# A nanobody interface on ribonuclease 3

## The target and its site

The target is ribonuclease 3 from the bacterial candidate phyla, possibly a single domain of it. Enzymes of this family cut double-stranded RNA.

Target sequence: MRPASRTSRWRCRTPSDSAAPTPPSPSKSIERSFVAVDPARLAELQQRLAYRFRDADLLARALTHSSYANEHPLLDHNEALAFVGDAALSLVVAERLCADDPAAPVGVLTPRRAELVSGAALARWATALDVGGLVRLGRGEAATGGATRESILATTLEALLGAMYVEAGLDPVRRAVAHLASW

The binder is a 122-residue nanobody, numbered sequentially rather than by an antibody scheme.

Starting sequence: QVQLQESGGGLVQAGGSLRLSCAASGTNIRYKAMGWYRQAPGKEREFVATIKLFGFTNYADSVKGRFTISRDNAKNTVYLQMNSLKPEDTAVYYCAVASLMPRGRLGPIAYWGQGTQVTVSS

Computed backbone of the complex, before any changes:
Amino acid sequence: MRPASRTSRWRCRTPSDSAAPTPPSPSKSIERSFVAVDPARLAELQQRLAYRFRDADLLARALTHSSYANEHPLLDHNEALAFVGDAALSLVVAERLCADDPAAPVGVLTPRRAELVSGAALARWATALDVGGLVRLGRGEAATGGATRESILATTLEALLGAMYVEAGLDPVRRAVAHLASW
Amino acid sequence: QVQLQESGGGLVQAGGSLRLSCAASGTNIRYKAMGWYRQAPGKEREFVATIKLFGFTNYADSVKGRFTISRDNAKNTVYLQMNSLKPEDTAVYYCAVASLMPRGRLGPIAYWGQGTQVTVSS
């Protein structure tokens, strides 16, 4: 029996199964069925983040879960953006904690930061922003309640912050955290 | 409108090298996944390589170690360096880009170039 440590069959690497669907001819675009995303809600999200993306594809990528991208071999998903966004968020939260309580010892600050950027905290923030209605999920993930799943909501919020960072640096991330601090 | 123009194809002896270029216009490739595909006569188009945000790359097993995809964002151009070419690499090579929100619409569309012929003689 093989060890469970190698059980993940899903990877964020090869975009296609070369034995599977045929890309269209050169004169045609590849179009795939997808869960529709309301453009007005994308505008509302950006307003609540206090940031307007200059590249709409970057915003769309941040909202694209791997389950969706794996169904579309030419697509990229949000995990790399989430990885970067996790770091940017942690930095911005650390800056704020130090500024708010300059005398606090590191032993107090470290667990406080961990609570503020926990998966549960990020999922609550993402829920308040209605991120679940905007994330693109594959059919299986959507059918099993992926739009309300803590890990997906947290990762998607991190990816949004990561996309903001990639496009415009830390200042948008600082503003988003400050804007949402009254949550 | 998005346009992709491949160049650099040609005839080469087995074991030789070629470098393909794909110049993009009407879209900024900086934040997008770009790919190379190929189609041999009588066969389906198959994946060759992709390059993604942050420079992450993936390759088909048949070309891994021999082909290298790269990108120059300043020139809005993607490249495929093909080394140790084999007769089975003979195909029309196509550049592709996927847009996740084309023209403000929700949904992915792939754009393709017209292709460049690569012929590897034994």
């Amino acid at each position: 029996m093989r060890p469970a440590s190698r059980t993940s069959r899903w990877r964020c690497r090869t975009p296609s199964d070369s034995a599977a669907p045929t890309p269209p001819s050169p004169s045609k675009s590849i179009e795939r069925s997808f869960v529709a995303v309301d453009p007005a809600r994308l505008a509302e999200l950006q307003q609540r983040l206090a940031y307007r993306f200059r590249d709409a594809d970057l915003l769309a990528r941040a909202l694209t879960h791997s389950s969706y991208a794996n169904e579309h071999p030419l697509l990229d998903h949000n995990e790399a953006l989430a990885f970067v966004g996790d770091a940017a968020l942690s930095l911005v939260v650390a800056e704020r904690l130090c500024a708010d309580d300059p005398a606090a010892p590191v032993g107090v600050l470290t667990p406080r930061r961990a609570e503020l950027v926990s998966g549960a905290a990020l999922a609550r923030w993402a829920t308040a922003l209605d991120v679940g209605g905007l994330v693109r999920l594959g059919r299986g993930e959507a059918a099993t309640g992926g739009a309300t799943r803590e890990s997906i909501l947290a990762t998607t919020l991190e990816a949004l912050l990561g996309a903001m960072y990639v496009e415009a640096g830390l200042d948008p991330v600082r503003r988003a955290v400050a804007h949402l601090a009254s949550w | 409108q998005v346009q992709l123009q491949e160049s650099g194809g040609g005839l080469v002896q087995a074991g030789g090298s070629l470098r393909l270029s794909c110049a993009a216009s009407g879209t900024n490739i900086r934040y997008k996944a770009m790919g190379w595909y190929r189609q041999a006569p009588g066969k389906e188009r198959e994946f060759v390589a992709t390059i993604k945000l942050f420079g992450f790359t993936n390759y088909a097993d048949s070309v891994k170690g021999r082909f290298t995809i790269s990108r120059d964002n300043a020139k809005n151009t993607v490249y495929l360096q093909m080394n140790s070419l084999k007769p089975e690499d003979t195909a029309v090579y196509y550049c592709a880009v996927a847009s996740l929100m084309p023209r403000g619409r929700l949904g992915p569309i792939a754009y393709w170039g017209q292709g460049t012929q690569v012929t590897v003689s034994s």

The site combines helical target residues, including Asp57, Leu58, Ala60, Arg61, Leu81, Val84 and Val166, with loop residues such as Asp55, Pro73 to Asp76, and Arg136. All structures and outcomes here are computed predictions, not laboratory measurements. Each design is built on, and compared with, the best so far, called the current lead.

## The binder's loops against the target helices

With Y31L+L100A installed, the nanobody is predicted to be a far inferior binder. Tyr31 in CDR1 originally rests on target Asp55, Leu58 and Val166, while Leu100 in CDR3 covers target Ala60, Arg61 and Leu75. No reliable pose emerges. Both replacements are smaller, so lost packing is a plausible cause, though neither can be blamed individually.

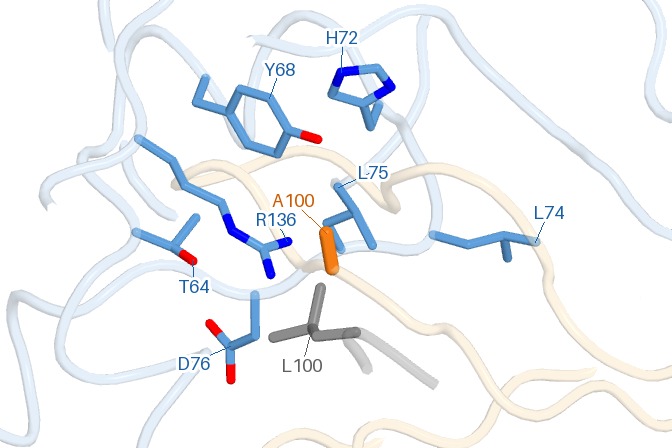
L100A overlaid on the earlier pose near target Thr64 and Leu75, with the old side chain gray, the new one orange and the target blue. Here and below, any dashes link polar atoms that lie close in one sampled model; the text goes by what most predictions agree on, which may be fewer bonds.

K32R+L53M makes predicted binding stronger. Arg32 keeps lysine's salt bridges to target Asp55 and Asp57. In CDR2, Leu53 touches only target Leu81, whereas the longer, flexible methionine also reaches Leu58, Arg61 and Val166. The pose shifts, bringing binder Phe47 and Thr50 onto target Pro73. Broader packing may explain the gain, but the mutations are not separated. Both are carried forward.

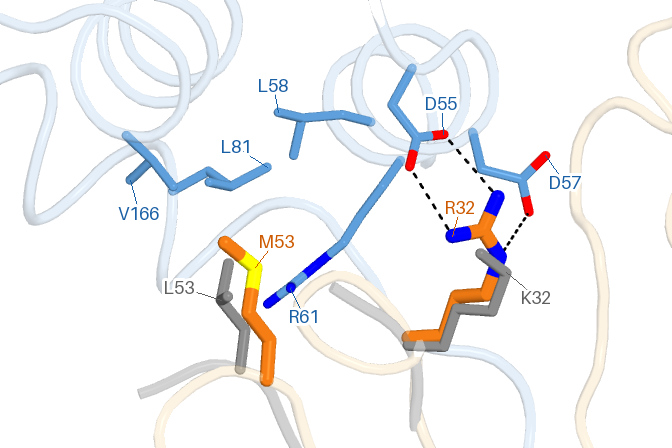
K32R and L53M with target Asp55, Asp57, Leu58, Arg61, Leu81 and Val166.

## CDR3 and the acidic patch

Relative to the current lead, M101P+A110V weakens the predicted interaction. Met101 packs against target Leu42, Ala56 and Ala60 and makes a backbone hydrogen bond to Asp57. Proline, which has no amide hydrogen, gives up all of these and bonds to target Arg136 instead. Binder residue 110 moves from target Trp10 to Leu74, and Arg32 loses its salt bridge to target Asp55. Either mutation could be responsible.

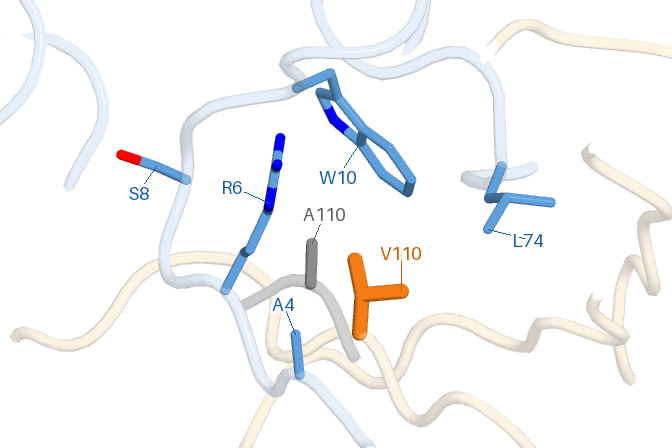
A110V with target Trp10 and Leu74.

The design carrying S99N is expected to be a much poorer binder. Ser99 hydrogen-bonds to target Asp57, and with asparagine no dependable pose is found. Asparagine can also donate hydrogen bonds, so the position probably needs serine's small size or particular geometry.

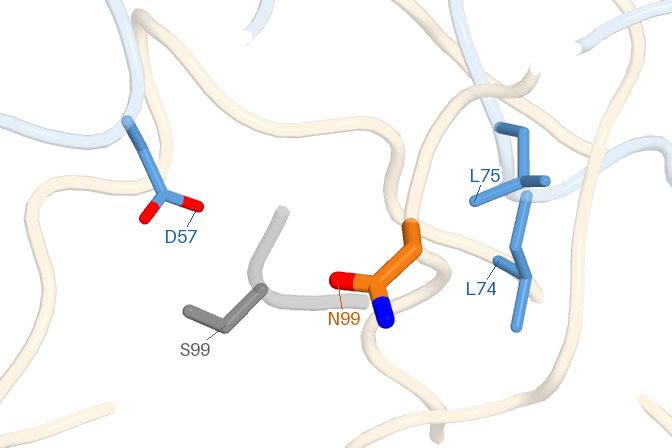
S99N overlaid on the earlier pose, with target Asp57, Leu74 and Leu75.

Y111H makes modelled binding far weaker. Tyr111, at the end of CDR3, lies against target Thr7, and the smaller, more polar histidine leaves the docking uncertain. One lost contact does not readily explain so large an effect.

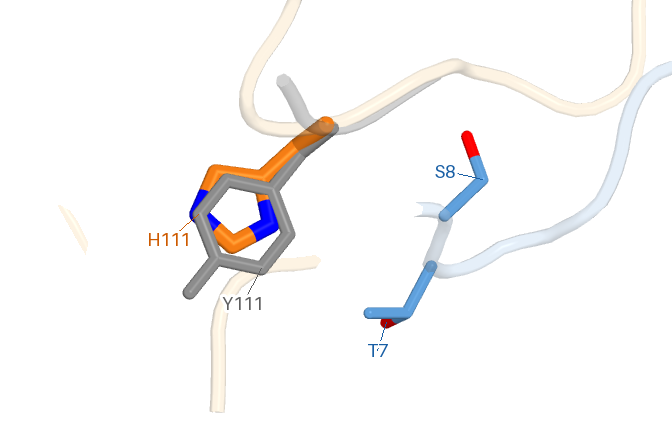
Y111H overlaid on the earlier pose, with target Thr7 and Ser8.

Against the current lead, R32Y+L100H greatly weakens the predicted interaction. Tyrosine removes the charge that pairs with target Asp55 and Asp57, and histidine puts a polar ring where leucine packs on target Ala60 and Arg61. Either change could account for the absence of a credible pose.

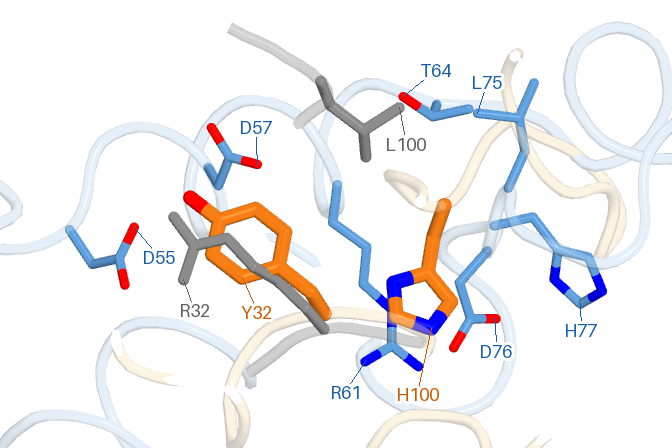
R32Y and L100H overlaid on the earlier pose, with target Asp55, Asp57 and Arg61.

With P102I+I109D, the nanobody is predicted to bind far less well. Pro102 has no consistent target contact but may constrain CDR3, while Ile109 leans on target Arg9. Although aspartate could in principle pair with that arginine, no convincing complex forms, and the cause is unresolved.

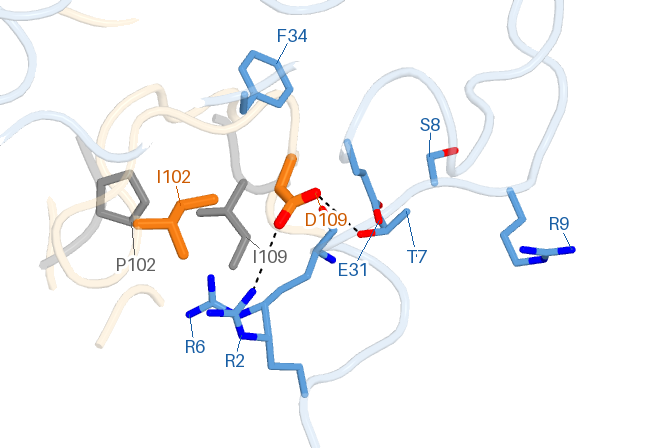
P102I and I109D with target Arg9, Glu31 and Phe34.

M101L makes predicted binding weaker. Leucine retains the contacts with target Ala56 and Ala60 and the backbone bond to Asp57, but no longer reaches Leu42. The shifted binder also loses packing on target Pro73 and Leu74. Since hydrophobicity is preserved, methionine's unbranched shape seems to matter.

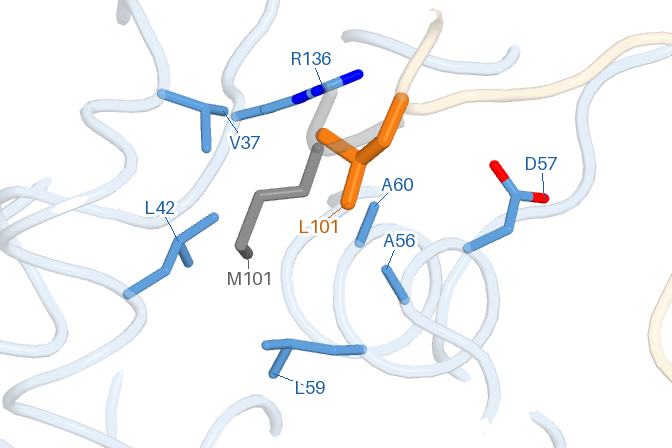
M101L with target Leu42, Ala56, Asp57 and Ala60.

Compared with the current lead, Y31D+R32K makes the computed interaction much weaker, with no trustworthy pose. Lysine already bridges to the target aspartates in the starting design, which makes Asp31 the likelier culprit. It replaces a ring packed on target Leu58 and Val166 with a negative charge beside Asp55.

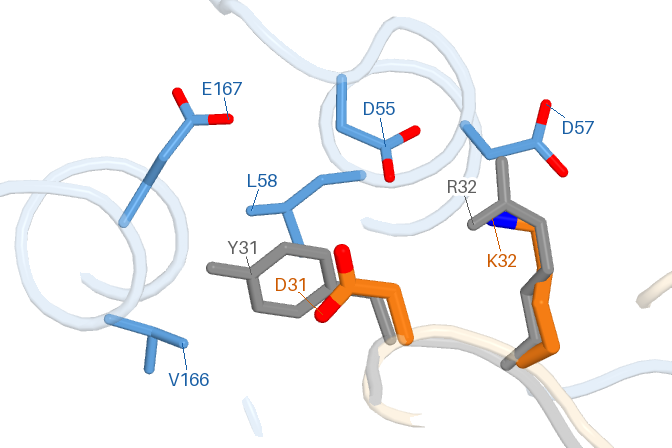
Y31D and R32K overlaid on the earlier pose, with target Asp55, Asp57, Leu58 and Val166.

## CDR3 and the target loops

Installing M101P+P108Y gives a poorer predicted binder. This time Pro101 makes no lasting target contact. Pro108 touches target Trp10, Tyr68 and Leu75; tyrosine keeps only Leu75 and adds His72. Binder Leu100 also slips off target Arg61. Every replacement of Met101 has coincided with a decline, so the contribution of Tyr108 is unclear.

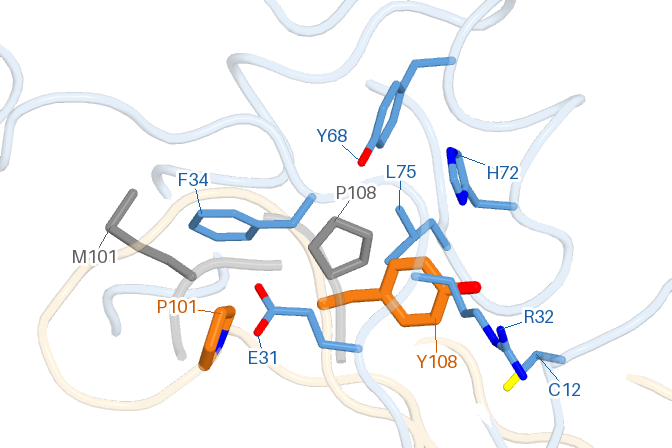
M101P and P108Y with target Tyr68, His72 and Leu75.

L100G+L106I makes expected binding far weaker, and the pose becomes indeterminate. Leu106 has no regular target contact in the current lead. Glycine, however, removes the side chain covering target Ala60 and Arg61 and may loosen a backbone that bonds to Asp57. This fits a need for Leu100, although that residue is never changed alone.

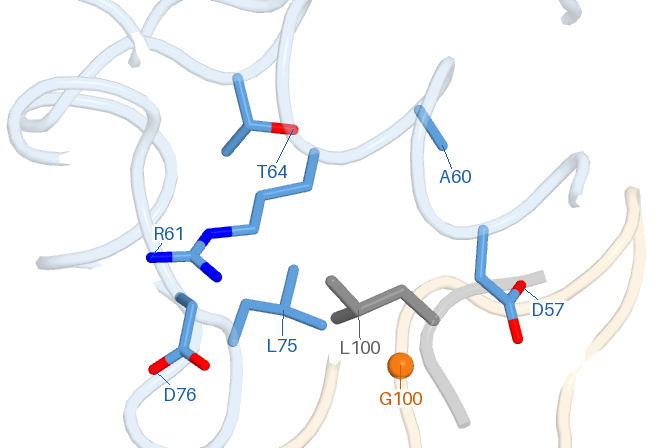
L100G with target Asp57, Ala60 and Arg61.

Relative to the current lead, A110L sharply weakens the predicted interaction. Ala110 sits against target Trp10, and with leucine the binder finds no assured placement. The longer side chain may be too bulky here.

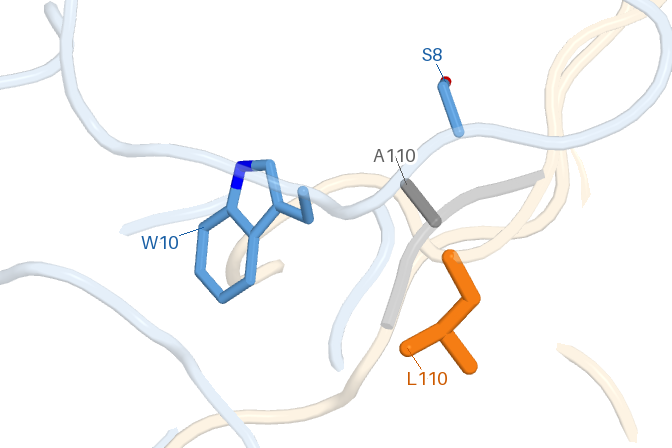
A110L overlaid on the earlier pose, with target Ser8 and Trp10.

With V97F installed, the nanobody is modelled as an inferior binder. Val97, at the base of CDR3, has no persistent target contact, and phenylalanine only grazes target Leu74. The shifted pose gains CDR3 packing on target Tyr68 and Leu75 but loses the Asp55 salt bridge and the contact of binder Phe47 with target Pro73. The ring probably disturbs the binder's seating.

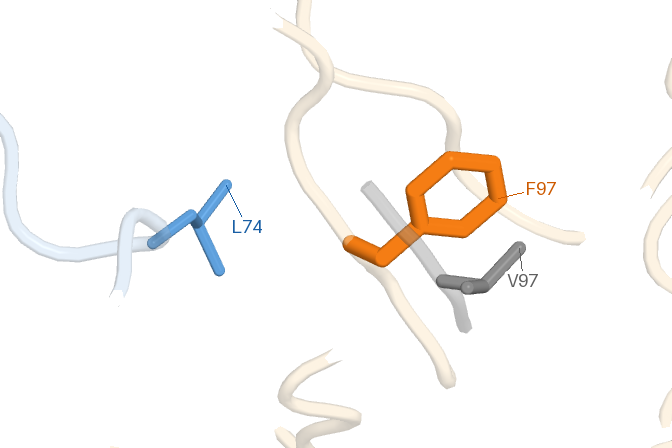
V97F with target Leu74.

R103V+I109L makes predicted binding much weaker. Arg103 does not steadily engage the target, and leucine merely rearranges the branching of Ile109, which touches target Arg9. No well-defined pose results, which these sparse contacts do not explain.

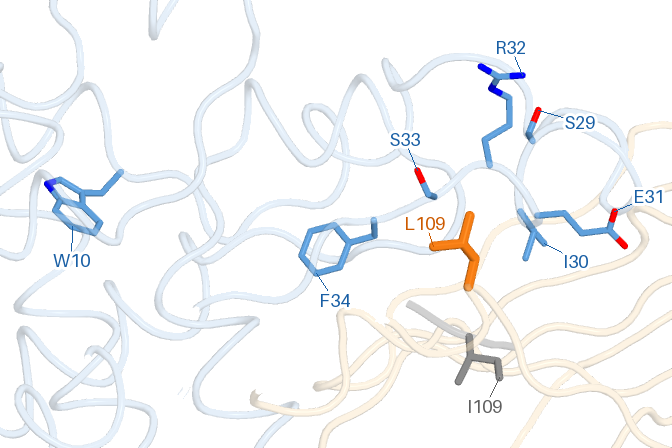
I109L with target Trp10, Glu31 and Phe34.

## The Leu74 loop and the N-terminal segment

Against the current lead, A33T+I109Y strengthens the predicted interaction. Thr33 in CDR1 keeps alanine's packing on target Leu74 and adds side-chain and backbone hydrogen bonds to Asp76, a pairing that suits a residue with both methyl and hydroxyl groups. Tyr109 rests on target Glu31 instead of Arg9. The gain comes even though binder Lys52 leaves target Asp76 and Met53 leaves Leu58 and Arg61. Both mutations are retained, with their individual shares unknown.

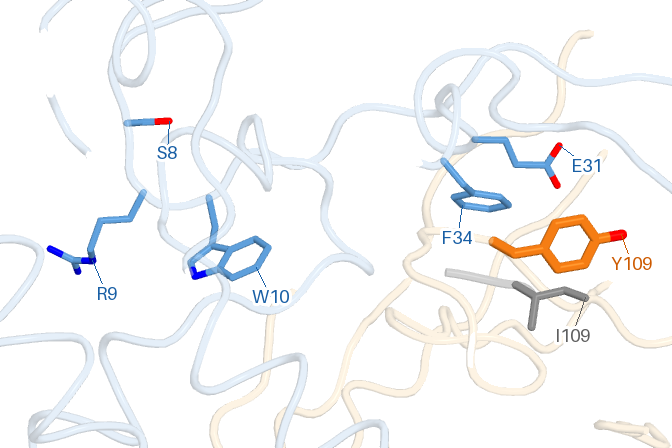
I109Y with target Arg9, Glu31 and Phe34.

The design with K52Y+Y109I is predicted to be a far poorer binder and has no reliable pose. Lys52 in CDR2 only brushes target Pro73, so tyrosine replaces little direct contact but may crowd that loop. Restoring Ile109 removes the ring lying on target Glu31. Either could contribute.

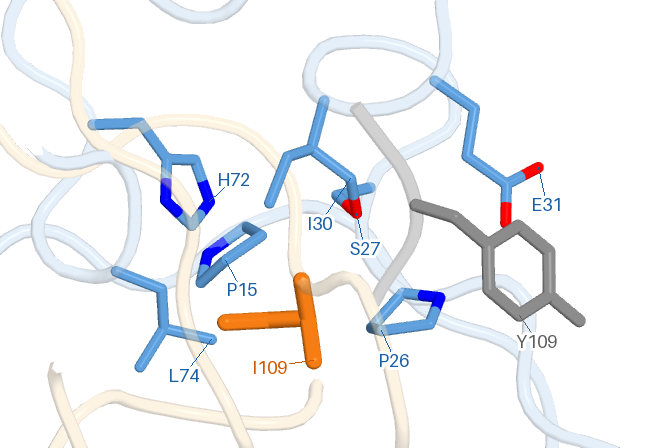
Y109I overlaid on the earlier pose, with target Ile30, Glu31 and His72.

Y109L makes computed binding far weaker. Leucine contacts target His72 rather than Glu31, and the binder shifts. Thr33 loses its backbone bond to target Asp76, while Ser99 and Leu100 lose their bonds to Asp57. This single mutation suggests that tyrosine helps maintain a pose on which hydrogen bonds elsewhere depend.

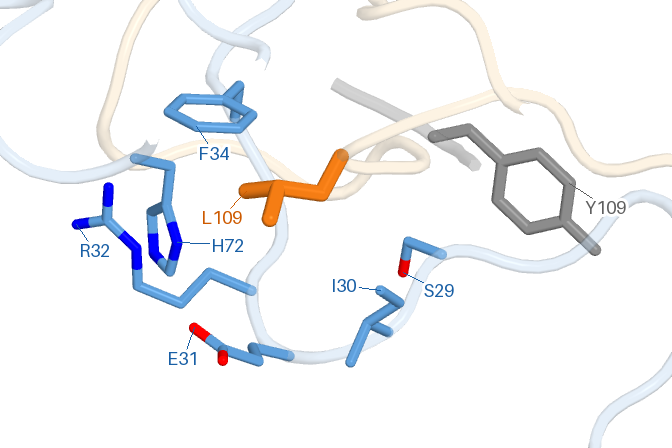
Y109L with target Glu31, Phe34 and His72.

Relative to the current lead, A110V strengthens the predicted interaction. Ala110, by now against target Ile30, becomes a valine that packs on Leu74, joining binder Thr33, Tyr37 and Ala98 around that side chain. Binder Pro108 loses contact with target Arg32. Valine apparently adds useful hydrophobic surface without leucine's length. The earlier decline with M101P+A110V may therefore reflect the proline, although the backgrounds differ. The mutation is kept.

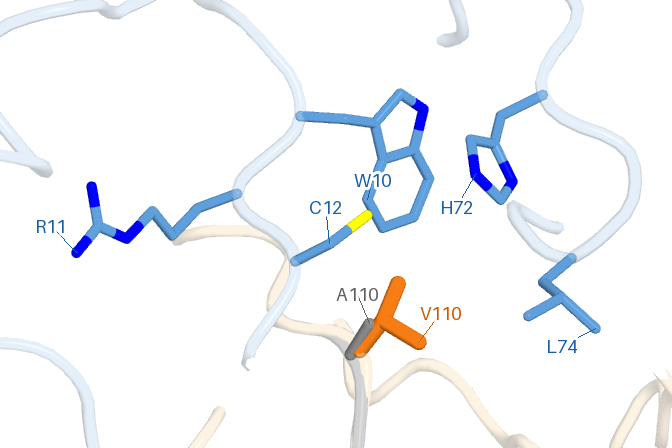
A110V, with the previous binder overlaid on the new pose, near target His72 and Leu74.

## The complete interface

The best design carries K32R+A33T+L53M+I109Y+A110V. It is predicted to bind far better than the starting nanobody, and its interface is modelled with confidence.

Final sequence: QVQLQESGGGLVQAGGSLRLSCAASGTNIRYRTMGWYRQAPGKEREFVATIKMFGFTNYADSVKGRFTISRDNAKNTVYLQMNSLKPEDTAVYYCAVASLMPRGRLGPYVYWGQGTQVTVSS

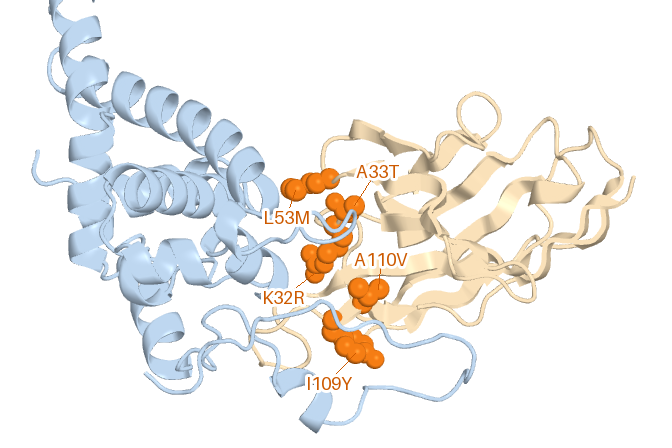
The final complex, with the target pale blue, the binder pale orange and side chains that differ from the start as orange spheres.

At target Asp55 and Asp57, the predictions favor a positive charge at binder position 32, a small hydroxyl at 99, and backbone hydrogen bonds from 100 and 101. The neighboring helices suit hydrophobic side chains: aromatic Tyr31 and Phe54 and flexible Met53 around target Val166, with Leu100 and Met101 over target Ala60. The target loop from Pro73 to Asp76 is best met by compact residues, with Thr33 bonding to Asp76 and Val110 packing on Leu74. Tyrosine is favored over leucine at binder position 109, although it shows no steady contact in the final pose.

The predictions disfavor asparagine at 99, leucine at 101 or 110, phenylalanine at 97 and histidine at 111. Paired mutations argue, less directly, against an acidic or smaller residue at 31, an uncharged one at 32, a small or polar one at 100, and proline at 101.